# Fitting antibody loops to the strands of a BIG2 domain

A site made largely of β-strands poses two linked chemical problems. Its exposed backbone needs hydrogen-bond partners at the right distance and angle, and the side chains of those partners must fit the surface alongside. Here the site belongs to a BIG2 domain-containing protein from Prevotella, and the binder is an antibody Fv.

Target sequence: MVGKSERVSIQSGRFPYKAEVVDKNVVEMSVKDATITIKVLKEGRTDVNVTDKVGAKGYIAVMVSK

Starting design: VH: QVQLVQSGAEVKKPGASVKVSCKASGYNFSNAISHWVRQAPGQGLEWMGRIKFKSGDTKYAPRLQDRVTMTRDTSTSTVYMELSSLRSEDTAVYYCARTYILSPHLHILNMYWGQGTTVTVSS VL: DVVMTQSPLSLPVTLGQPASISCKSSQSLVDSDGDTFLNWFQQRPGQSPRRLIYKVSTRFSGVPDRFSGSGSGTDFTLKISRVEAEDVGVYYCMQETHLPHTFGQGTRLEIK

Computed backbone of the complex, before any changes:
């Protein structure tokens, strides 16, 4: 569980995306092409700020449970 | 962020069908689940069903399953809800909503809603 | 279908005071894995609903911490510690443990 990664594909929007994790102790995120890799680091909750190619902004609330 | 835009208001006669669309923009992940919820005038919320965007797998409320069909178009990030054999009791605002599931231990705590589509069924 | 019963159905509250909404289900909402899929939604006047609480007590994105959920089995409560003007609207509990998913009838929160 901790140390495991989940991969998701982005299905829409303006690639590439940039993701900034607010609490880097909870998850680590990387974006390559249309794929987001989320590595679980610690139980907890963090926001992730997401920006697309044209500057559109959003955020994701991520929760890691035991 | 994800924005869900639904098709416009519709006026239908009893016995007709209606097909409502819900298009996503922004960052839309492959693991999206789209729900449909309706609200009759002055009434509460009723869950109609959901469709998994990637697989197309559906689950419908049993009271509606003979009349509702949900589909999706992956190339346009759009989901559709079609309700047939319309009655006056089907007059409602129809909402699409979208959630995401990653794994049993990794949750996304965001949910997005469309603006609603008013469907009026009158004789 | 699982019947979700809310009380009160109308809840006038003075600004800054606490509010409490009860939700009772006709069946246990605990699934075979021990998870309880009881959610709370808010619908502000003229807006689409939004989810406040997931799985009894977990706040969704953007939900202020003055909202808290609690309960188990068949009895659940949503609390607002200090009601603000923006909290006006209708609150629904909703269960996702059983099909079909069902909502409570709603509690209208108004400022006195």
């Amino acid at each position: 569980m901790v140390g495991k990664s989940e991969r998701v594909s982005i299905q829409s929007g303006r690639f590439p995306y940039k993701a900034e994790v607010v609490d880097k102790n909870v998850v680590e995120m990387s974006v390559k092409d249309a794929t987001i890799t989320i590595k679980v680091l610690k139980e907890g909750r963090t926001d992730v700020n997401v920006t697309d190619k044209v500057g559109a902004k959003g955020y994701i609330a991520v929760m890691v449970s035991k | 962020q994800v924005q869900l835009v639904q098709s416009g208001a519709e006026v239908k006669k009893p016995g007709a069908s209606v097909k409502v669309s819900c298009k996503a923009s922004g960052y839309n992940f492959s693991n999206a689940i789209s729900h449909w919820v309706r609200q009759a005038p002055g009434q509460g919320l009723e869950w109609m069903g959901r469709i998994k965007f990637k697989s197309g797998d559906t689950k419908y409320a049993p009271r509606l399953q003979d009349r509702v069909t949900m589909t999706r178009d992956t190339s346009t990030s759009t989901v559709y809800m079609e309700l047939s054999s319309l009655r006056s009791e089907d007059t409602a605002v129809y909402y699409c909503a979208r959630t995401y599931i990653l794994s049993p231990h990794l949750h996304i705590l965001n949910m997005y809603w469309g603006q609603g589509t008013t469907v009026t069924v009158s004789s | 279908d699982v019947v979700m019963t809310q009380s009160p159905l109308s809840l006038p509250v003075t600004l800054g005071q606490p509010a409490s909404i009860s939700c009772k289900s006709s069946q246990s909402l605990v699934d075979s894995d021990g998870d309880t899929f009881l959610n709370w939604f808010q619908q502000r006047p003229g807006q689409s609903p939004r989810r406040l609480i997931y799985k009894v007590s977990t706040r969704f994105s953007g939900v202020p911490d003055r909202f808290s959920g609690s309960g188990s089995g068949t009895d659940f409560t949503l609390k607002i510690s200090r009601v603000e003007a923006e909290d006006v609207g209708v609150y629904y509990c909703m269960q996702e443990t059983h099909l079909p998913h069902t909502f409570g009838q709603g509690t209208r929160l108004e400022i006195k």

All structures and effects on binding here are computational predictions, not measurements. Numbering is sequential along each chain and follows no antibody scheme.

At the start, heavy-chain CDR-H1 lies along target residues 8–13, CDR-H3 follows target residues 59–66, and light-chain CDR-L2 meets target Arg45, Tyr59 and Met63. Each variant is made from, and compared with, the best design so far, called the template.

## 1. Heavy-chain F29V

The binder bearing F29V is predicted to engage the target far less tightly than the template does. In CDR-H1, heavy-chain Phe29 rests against a hydrophobic patch of target Val8, Ile10, Ile36 and Ile60. The variant cannot be placed reliably, so its contacts are unknown, but valine may be too short to reach this patch. Phenylalanine stays.

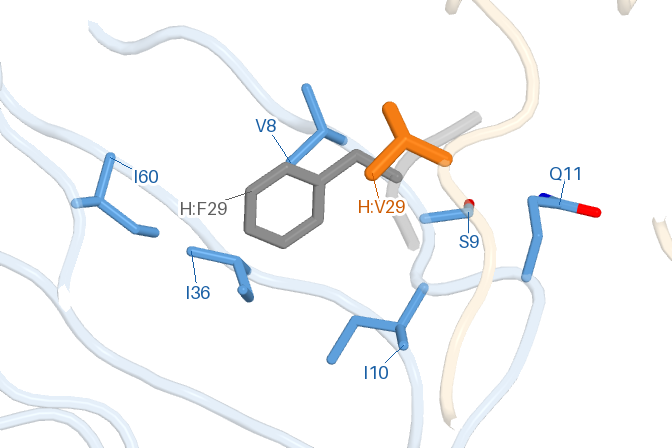
Heavy-chain F29V is laid onto the template's pose, with the old side chain gray, the new one orange and target residues, including Val8, Ile10, Ile36 and Ile60, blue. Here and below, any dashes link polar atoms that lie close in one sampled model; the discussion ignores those that don't recur across predictions.

## 2. Heavy-chain L109P

Computed against the template, L109P is strongly negative for binding. Heavy-chain Leu109, in CDR-H3, touches target Arg45, Ala61 and Met63 and shares a backbone hydrogen bond with that alanine. No dependable pose emerges for the variant. Proline lacks an amide hydrogen and restricts the backbone, so it plausibly disrupts strand-like pairing.

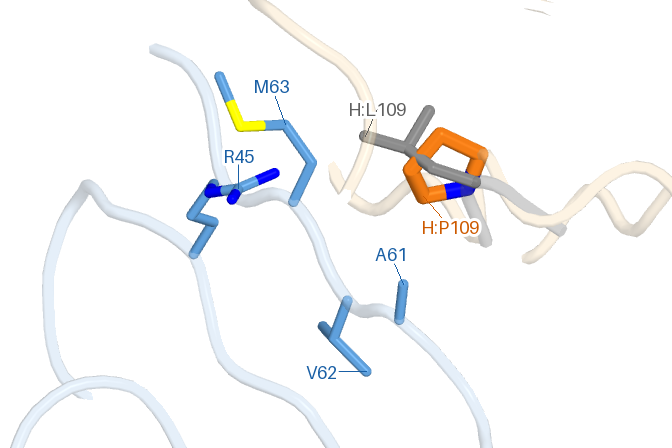
Heavy-chain L109P is shown with target Arg45, Ala61, Val62 and Met63.

## 3. Heavy-chain L109Y

Relative to the template, L109Y is expected to bind far worse. Tyrosine retains an ordinary backbone able to pair with target Ala61, yet the variant's placement is uncertain. This suggests that side-chain shape also matters: a large ring may not fit where leucine lies against target Arg45 and Met63.

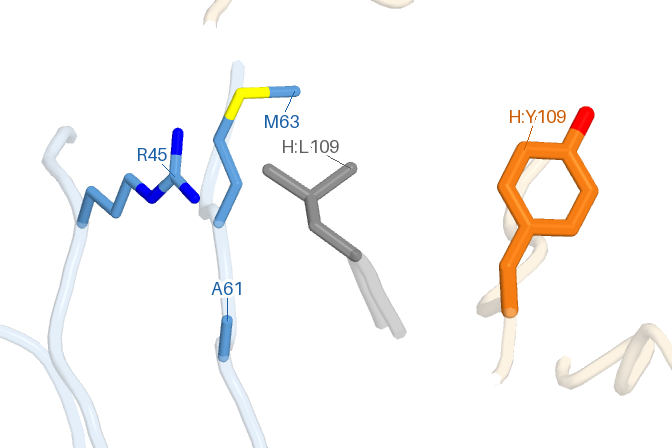
Heavy-chain L109Y is overlaid on the template's pose beside target Arg45, Ala61 and Met63.

## 4. Heavy-chain S103N

With S103N, the modelled binder holds the target less tightly than the template does. Heavy-chain Ser103 sits in CDR-H3 against target Glu6. Asparagine is also polar but needs more room, which may be the difficulty, although there is no trustworthy structure to check.

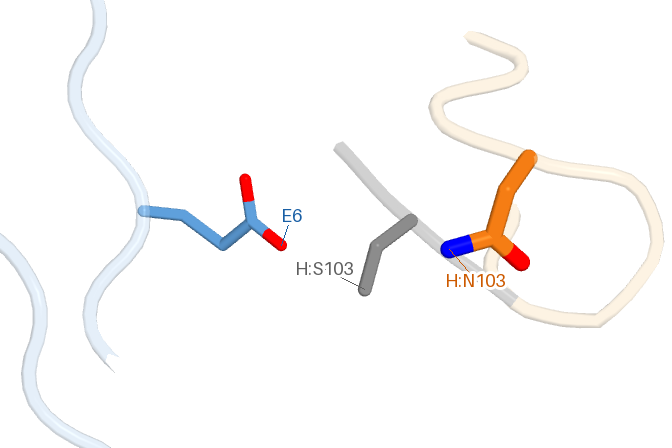
Heavy-chain S103N is overlaid on the template's pose next to target Glu6.

## 5. Heavy-chain Y27F/L102K/H107W

The computed effect of Y27F/L102K/H107W is negative for binding. In the template, heavy-chain Tyr27 contacts target Tyr17, Val50 and Ile60 and hydrogen-bonds to the backbone of target Tyr59. Heavy-chain Leu102 touches target Val8, while heavy-chain His107 pairs with target Met63 and hydrogen-bonds to target Ser65.

The substitutions respectively remove a hydroxyl, put charge at a nonpolar contact and enlarge a ring. Any could be costly, and the poorly defined complex cannot tell us which.

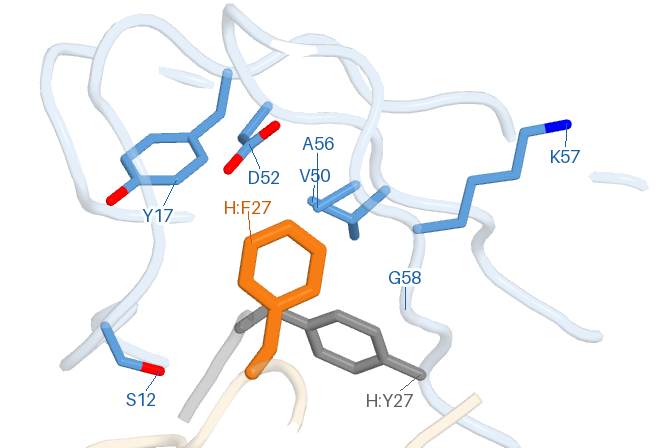
Heavy-chain Y27F is shown among target residues including Ser12, Tyr17, Val50 and Gly58.

## 6. Heavy-chain S30T

The prediction is that S30T probably binds worse than the template. Heavy-chain Ser30, in CDR-H1, bonds to the backbone of target Ser9 through both its backbone and its hydroxyl, and also touches target Gln11. Threonine keeps the hydroxyl, but its extra methyl may crowd this arrangement. Its own contacts remain unresolved.

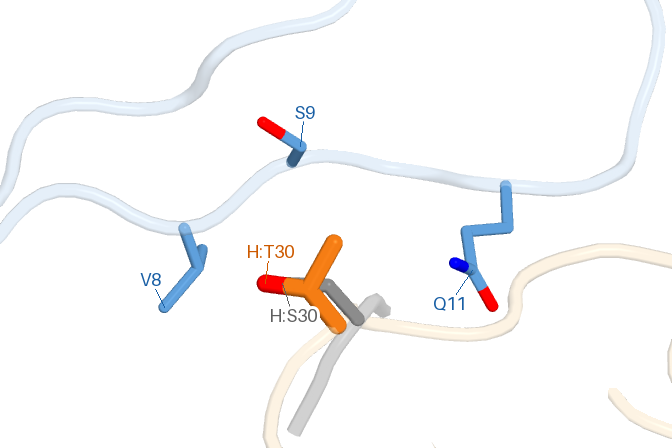
Heavy-chain S30T appears with target Val8, Ser9 and Gln11.

## 7. Heavy-chain S103K

The binder bearing S103K is expected to engage the target less tightly than the template does. Since the original serine touches target Glu6, you might anticipate a salt bridge from lysine, but no reliable pose supports one. Together with the asparagine result, this suggests that small size matters more here than complementary charge.

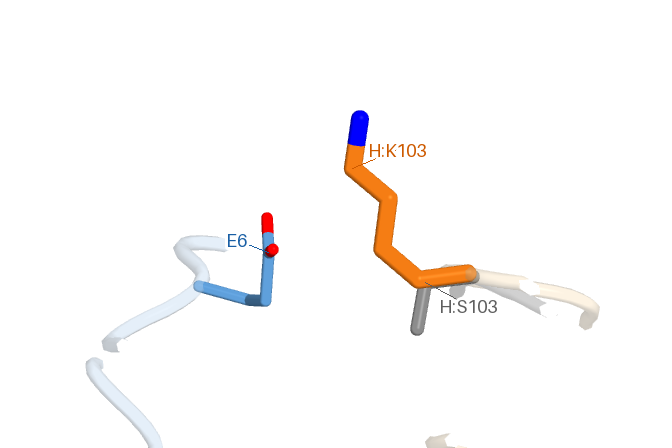
Heavy-chain S103K appears beside target Glu6.

## 8. Heavy-chain N28H/S103T with light-chain R59H

Computed against the template, this combination is negative for binding. Heavy-chain Asn28 and light-chain Arg59 use their backbones to bond with target Gln11 and Arg45, respectively. Histidines could in principle do likewise, though the variant's geometry is uncertain. Threonine again adds bulk at the position facing target Glu6, but its effect cannot be separated from the others.

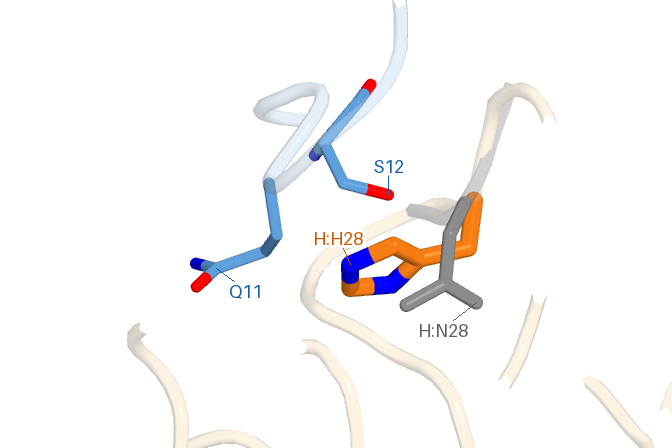
Heavy-chain N28H is shown with target Gln11 and Ser12.

## 9. Heavy-chain G26Y

Relative to the template, G26Y is predicted to bind worse. The backbone of heavy-chain Gly26, in CDR-H1, hydrogen-bonds to target loop residues Ser12 and Gly13. Tyrosine is bulkier and allows fewer backbone angles, so it may hinder that close approach. No convincing bound arrangement is available to confirm this.

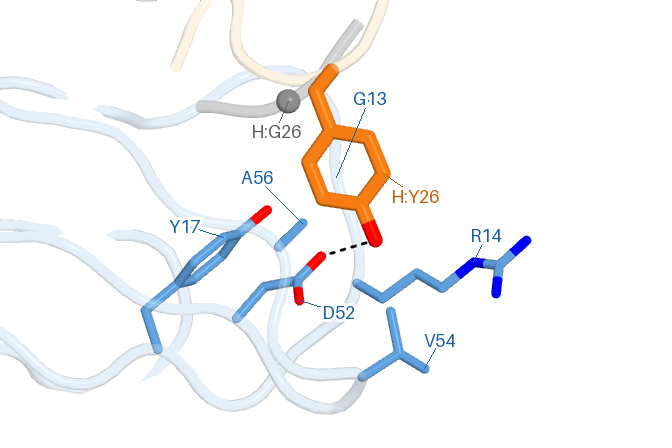
Heavy-chain G26Y is drawn among target residues including Gly13, Arg14, Tyr17 and Asp52.

## 10. Heavy-chain L109I

With L109I, the modelled binder engages the target less tightly than the template does, though the loss is smaller than with proline or tyrosine. Its placement is again unclear. Isoleucine matches leucine in size but branches nearer the backbone, so the surface around target Ala61 and Met63 appears to select for shape as well as hydrophobicity.

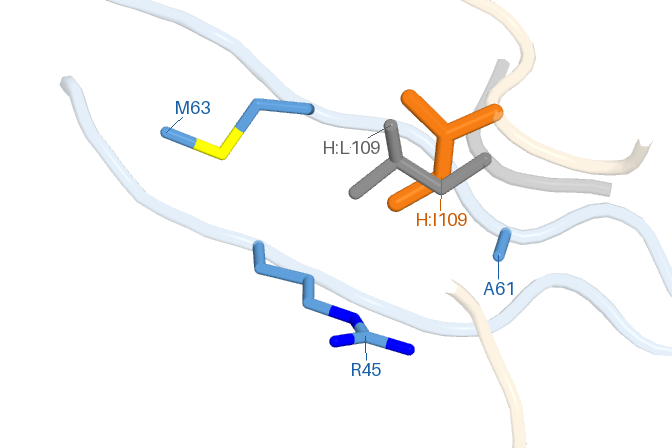
Heavy-chain L109I is shown with target Arg45, Ala61 and Met63.

## 11. Heavy-chain H105D

The computed outcome for H105D is strongly negative for binding. Heavy-chain His105, in CDR-H3, touches target Met1, pairs backbone to backbone with target Ser65 and hydrogen-bonds to the backbone of target Lys66. The variant has no well-defined pose. Aspartate is shorter and its carboxylate cannot donate a hydrogen bond, so it may be unable to take over the ring's role. The starting design is still the template.

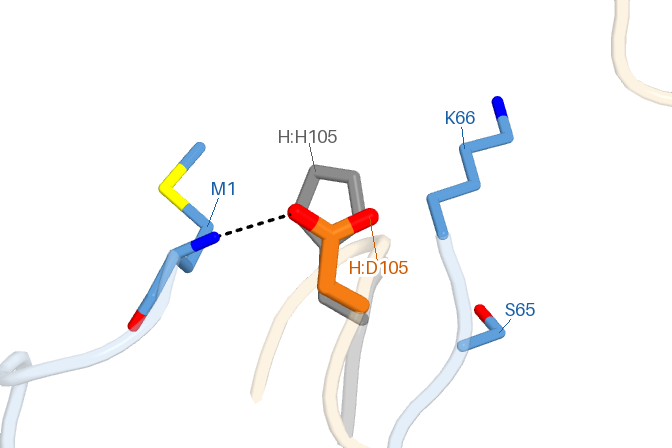
Heavy-chain H105D appears with target Met1, Ser65 and Lys66.

## 12. Heavy-chain N28T/F29L with light-chain T58L

Relative to the template, this variant is predicted to bind far better. Heavy-chain Thr28 keeps asparagine's backbone bond to target Gln11, now rests against that residue, and adds backbone and side-chain hydrogen bonds to target Ser12. Heavy-chain Leu29 touches only target Ile10, a narrower footprint than phenylalanine's. Light-chain Leu58 meets target Met63 as threonine did, offering the methionine a more hydrophobic partner.

Nearby, heavy-chain Asn31 gains contact with target Val8, while heavy-chain Gly26 releases target Ser12 and Gly13, and heavy-chain Phe53 leaves target Gln11. CDR-H1 may be settling into a better fit, with leucine retaining reach that valine lacks. No single substitution can be credited, and all three enter the new template.

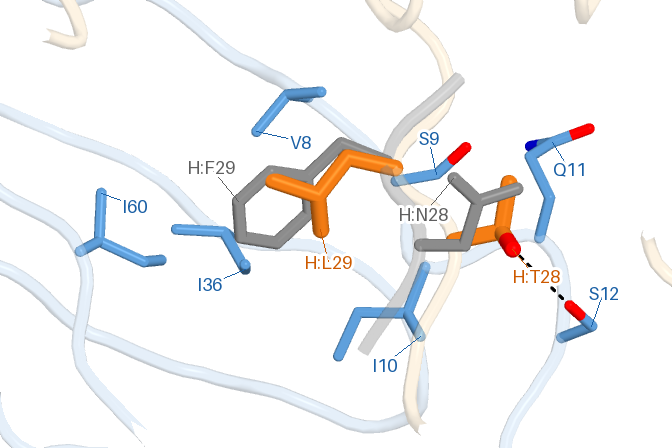
Heavy-chain N28T/F29L is shown with target Val8 through Ser12, Ile36 and Ile60.

## 13. Light-chain F60A

The binder bearing F60A is predicted to engage the target more tightly than the template does. Although the backbone of light-chain Phe60 bonds to target Arg45 in the starting design, this CDR-L2 residue has no persistent target contact in the current template. Neither does alanine, so the contacts do not explain the gain. F60A is carried forward.

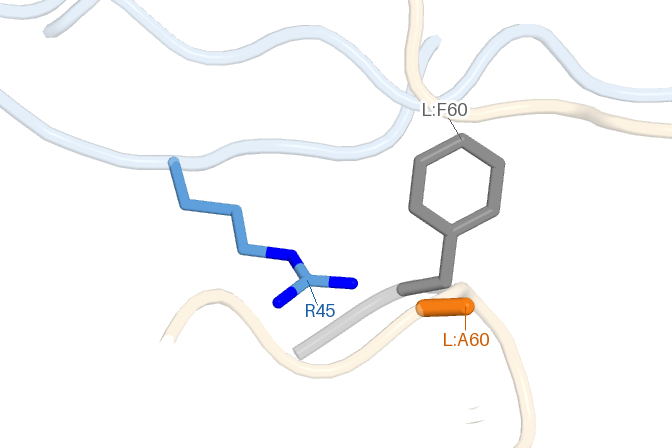
Light-chain F60A is shown with target Arg45.

## 14. Heavy-chain L106I/H107Y/M111E

Computed against the updated template, L106I/H107Y/M111E is strongly negative for binding. Heavy-chain Ile106 retains leucine's contacts with target Glu6 and Val40 but loses target Ile38. Heavy-chain Tyr107 still pairs with target Met63 but lacks histidine's hydrogen bond to target Ser65. Heavy-chain residue 111 makes no lasting target contact in either form.

Heavy-chain Gln1 gains a bond to the backbone of target Tyr59, apparently too little to compensate. The lost CDR-H3 contacts are plausible causes, though the new charge could also act indirectly.

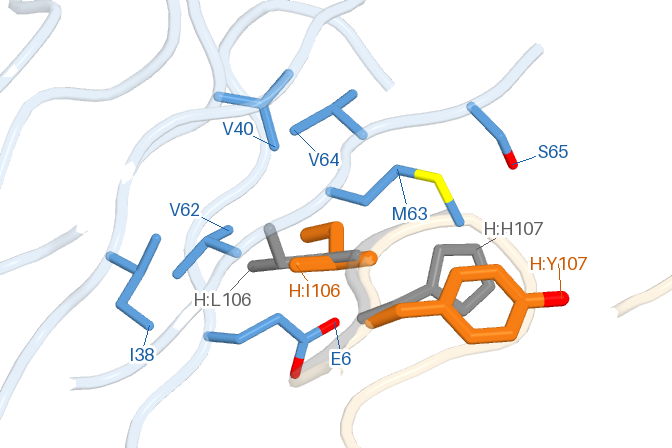
Heavy-chain L106I/H107Y appears with target residues including Glu6, Ile38, Val40, Met63 and Ser65.

## 15. Heavy-chain I108L

Relative to the template, I108L is expected to bind far worse. Both side chains lie against target Ile60, so the contacts leave this large effect unexplained. One possibility is that β-branched isoleucine helps keep this part of CDR-H3 extended. Notice that neighbouring heavy-chain position 109 prefers the opposite isomer.

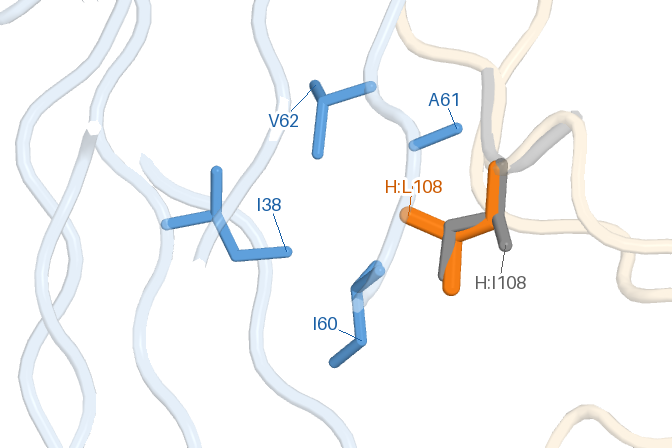
Heavy-chain I108L is shown with target Ile38, Ile60, Ala61 and Val62.

## 16. Heavy-chain T28R/N31M/F53Q

With T28R/N31M/F53Q, the modelled binder holds the target far less tightly than the template does. Heavy-chain Arg28 still hydrogen-bonds to target Gln11 and Ser12, but loses backbone pairing with the serine and shifts its packing there from the glutamine. Heavy-chain Met31 keeps the contact with target Val8, and heavy-chain Gln53, in CDR-H2, only grazes target Gln11.

Heavy-chain Leu29 loses target Ile10, while heavy-chain Tyr27 gains target Gly58 and Ile60. This suggests an unfavorable shift of CDR-H1 that cannot be assigned to one substitution.

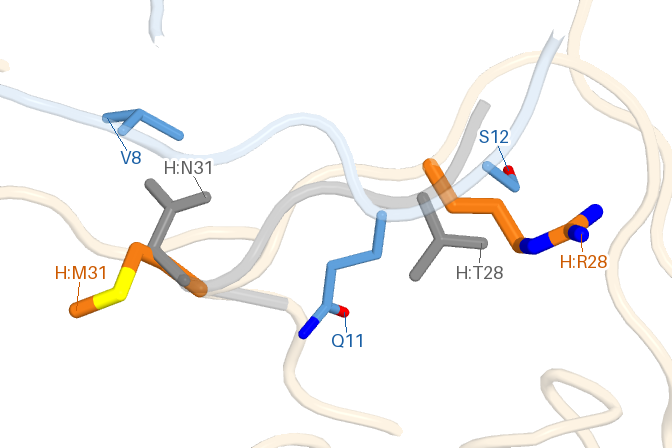
Heavy-chain T28R/N31M appears with target Val8, Gln11 and Ser12.

## 17. Heavy-chain T28L/S30Y with light-chain R59Y

Against the template, the computed outcome for this combination is strongly negative for binding. Heavy-chain Leu28 keeps target Gln11 but forfeits the bonds to target Ser12. Heavy-chain Tyr30 retains backbone pairing with target Ser9 but loses the side-chain bond. Light-chain Tyr59 preserves the backbone bond to target Arg45.

Heavy-chain Leu29 and Asn31 also release target Ile10 and Val8, while heavy-chain Tyr27 and Leu102 pick up target Ile60 and Val8. Small hydroxyl-bearing residues may hold CDR-H1 in place, though this variant tests neither alone.

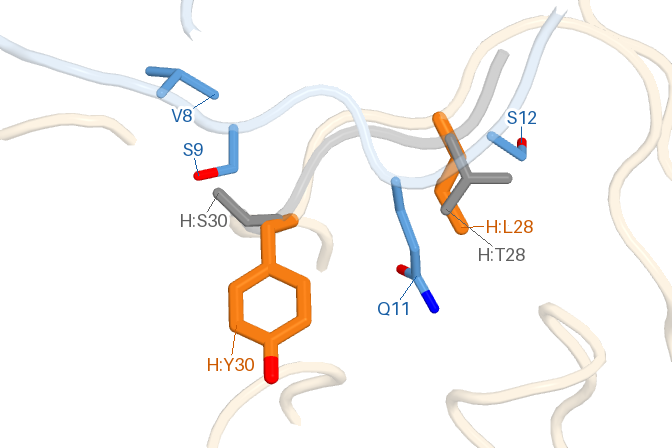
Heavy-chain T28L/S30Y is shown with target Val8, Ser9, Gln11 and Ser12.

## What this target wants from a binder

The best design overall is variant 13, carrying heavy-chain N28T/F29L and light-chain T58L/F60A. It is predicted to bind far better than the start, with a confidently modelled interface.

Final design: VH: QVQLVQSGAEVKKPGASVKVSCKASGYTLSNAISHWVRQAPGQGLEWMGRIKFKSGDTKYAPRLQDRVTMTRDTSTSTVYMELSSLRSEDTAVYYCARTYILSPHLHILNMYWGQGTTVTVSS VL: DVVMTQSPLSLPVTLGQPASISCKSSQSLVDSDGDTFLNWFQQRPGQSPRRLIYKVSLRASGVPDRFSGSGSGTDFTLKISRVEAEDVGVYYCMQETHLPHTFGQGTRLEIK

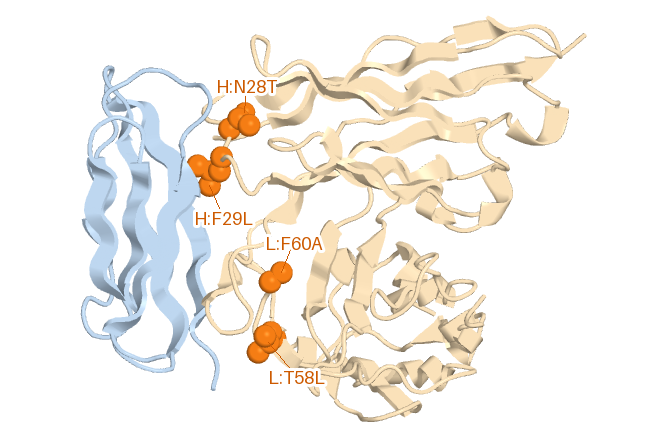
The whole final complex shows the target in pale blue and the binder in pale orange, with side chains that differ from the start as orange spheres.

The predictions favor backbone pairing along two stretches of the target, supported by closely fitted side chains. In heavy-chain CDR-H3, His105, His107 and Leu109 pair with target Ser65, Met63 and Ala61, while the histidines and heavy-chain Asn110 supply side-chain hydrogen bonds. The favored hydrophobic shapes are specific: heavy-chain Leu106 against target Ile38 and Val40, heavy-chain Ile108 against target Ile60, and heavy-chain Leu109 against target Met63.

In heavy-chain CDR-H1, they favor small hydroxyl-bearing residues at 28 and 30, facing target Ser12 and Ser9, with a hydrophobic residue between them long enough to reach target Ile10. Heavy-chain Tyr27 adds aromatic contact with target Tyr17. Light-chain Leu58, Arg59 and Ser61 meet target Met63, Arg45 and Tyr59, and alanine is preferred to phenylalanine at light-chain position 60. The support for heavy-chain Thr28 and Leu29 and light-chain Leu58 comes from their introduction as a group.

On the heavy chain, the predictions argue against enlarging Gly26, Ser30 or Ser103, shortening position 29 to valine, and placing aspartate at 105 or proline or tyrosine at 109. At 108 and 109, they disfavor even an exchange between leucine and isoleucine.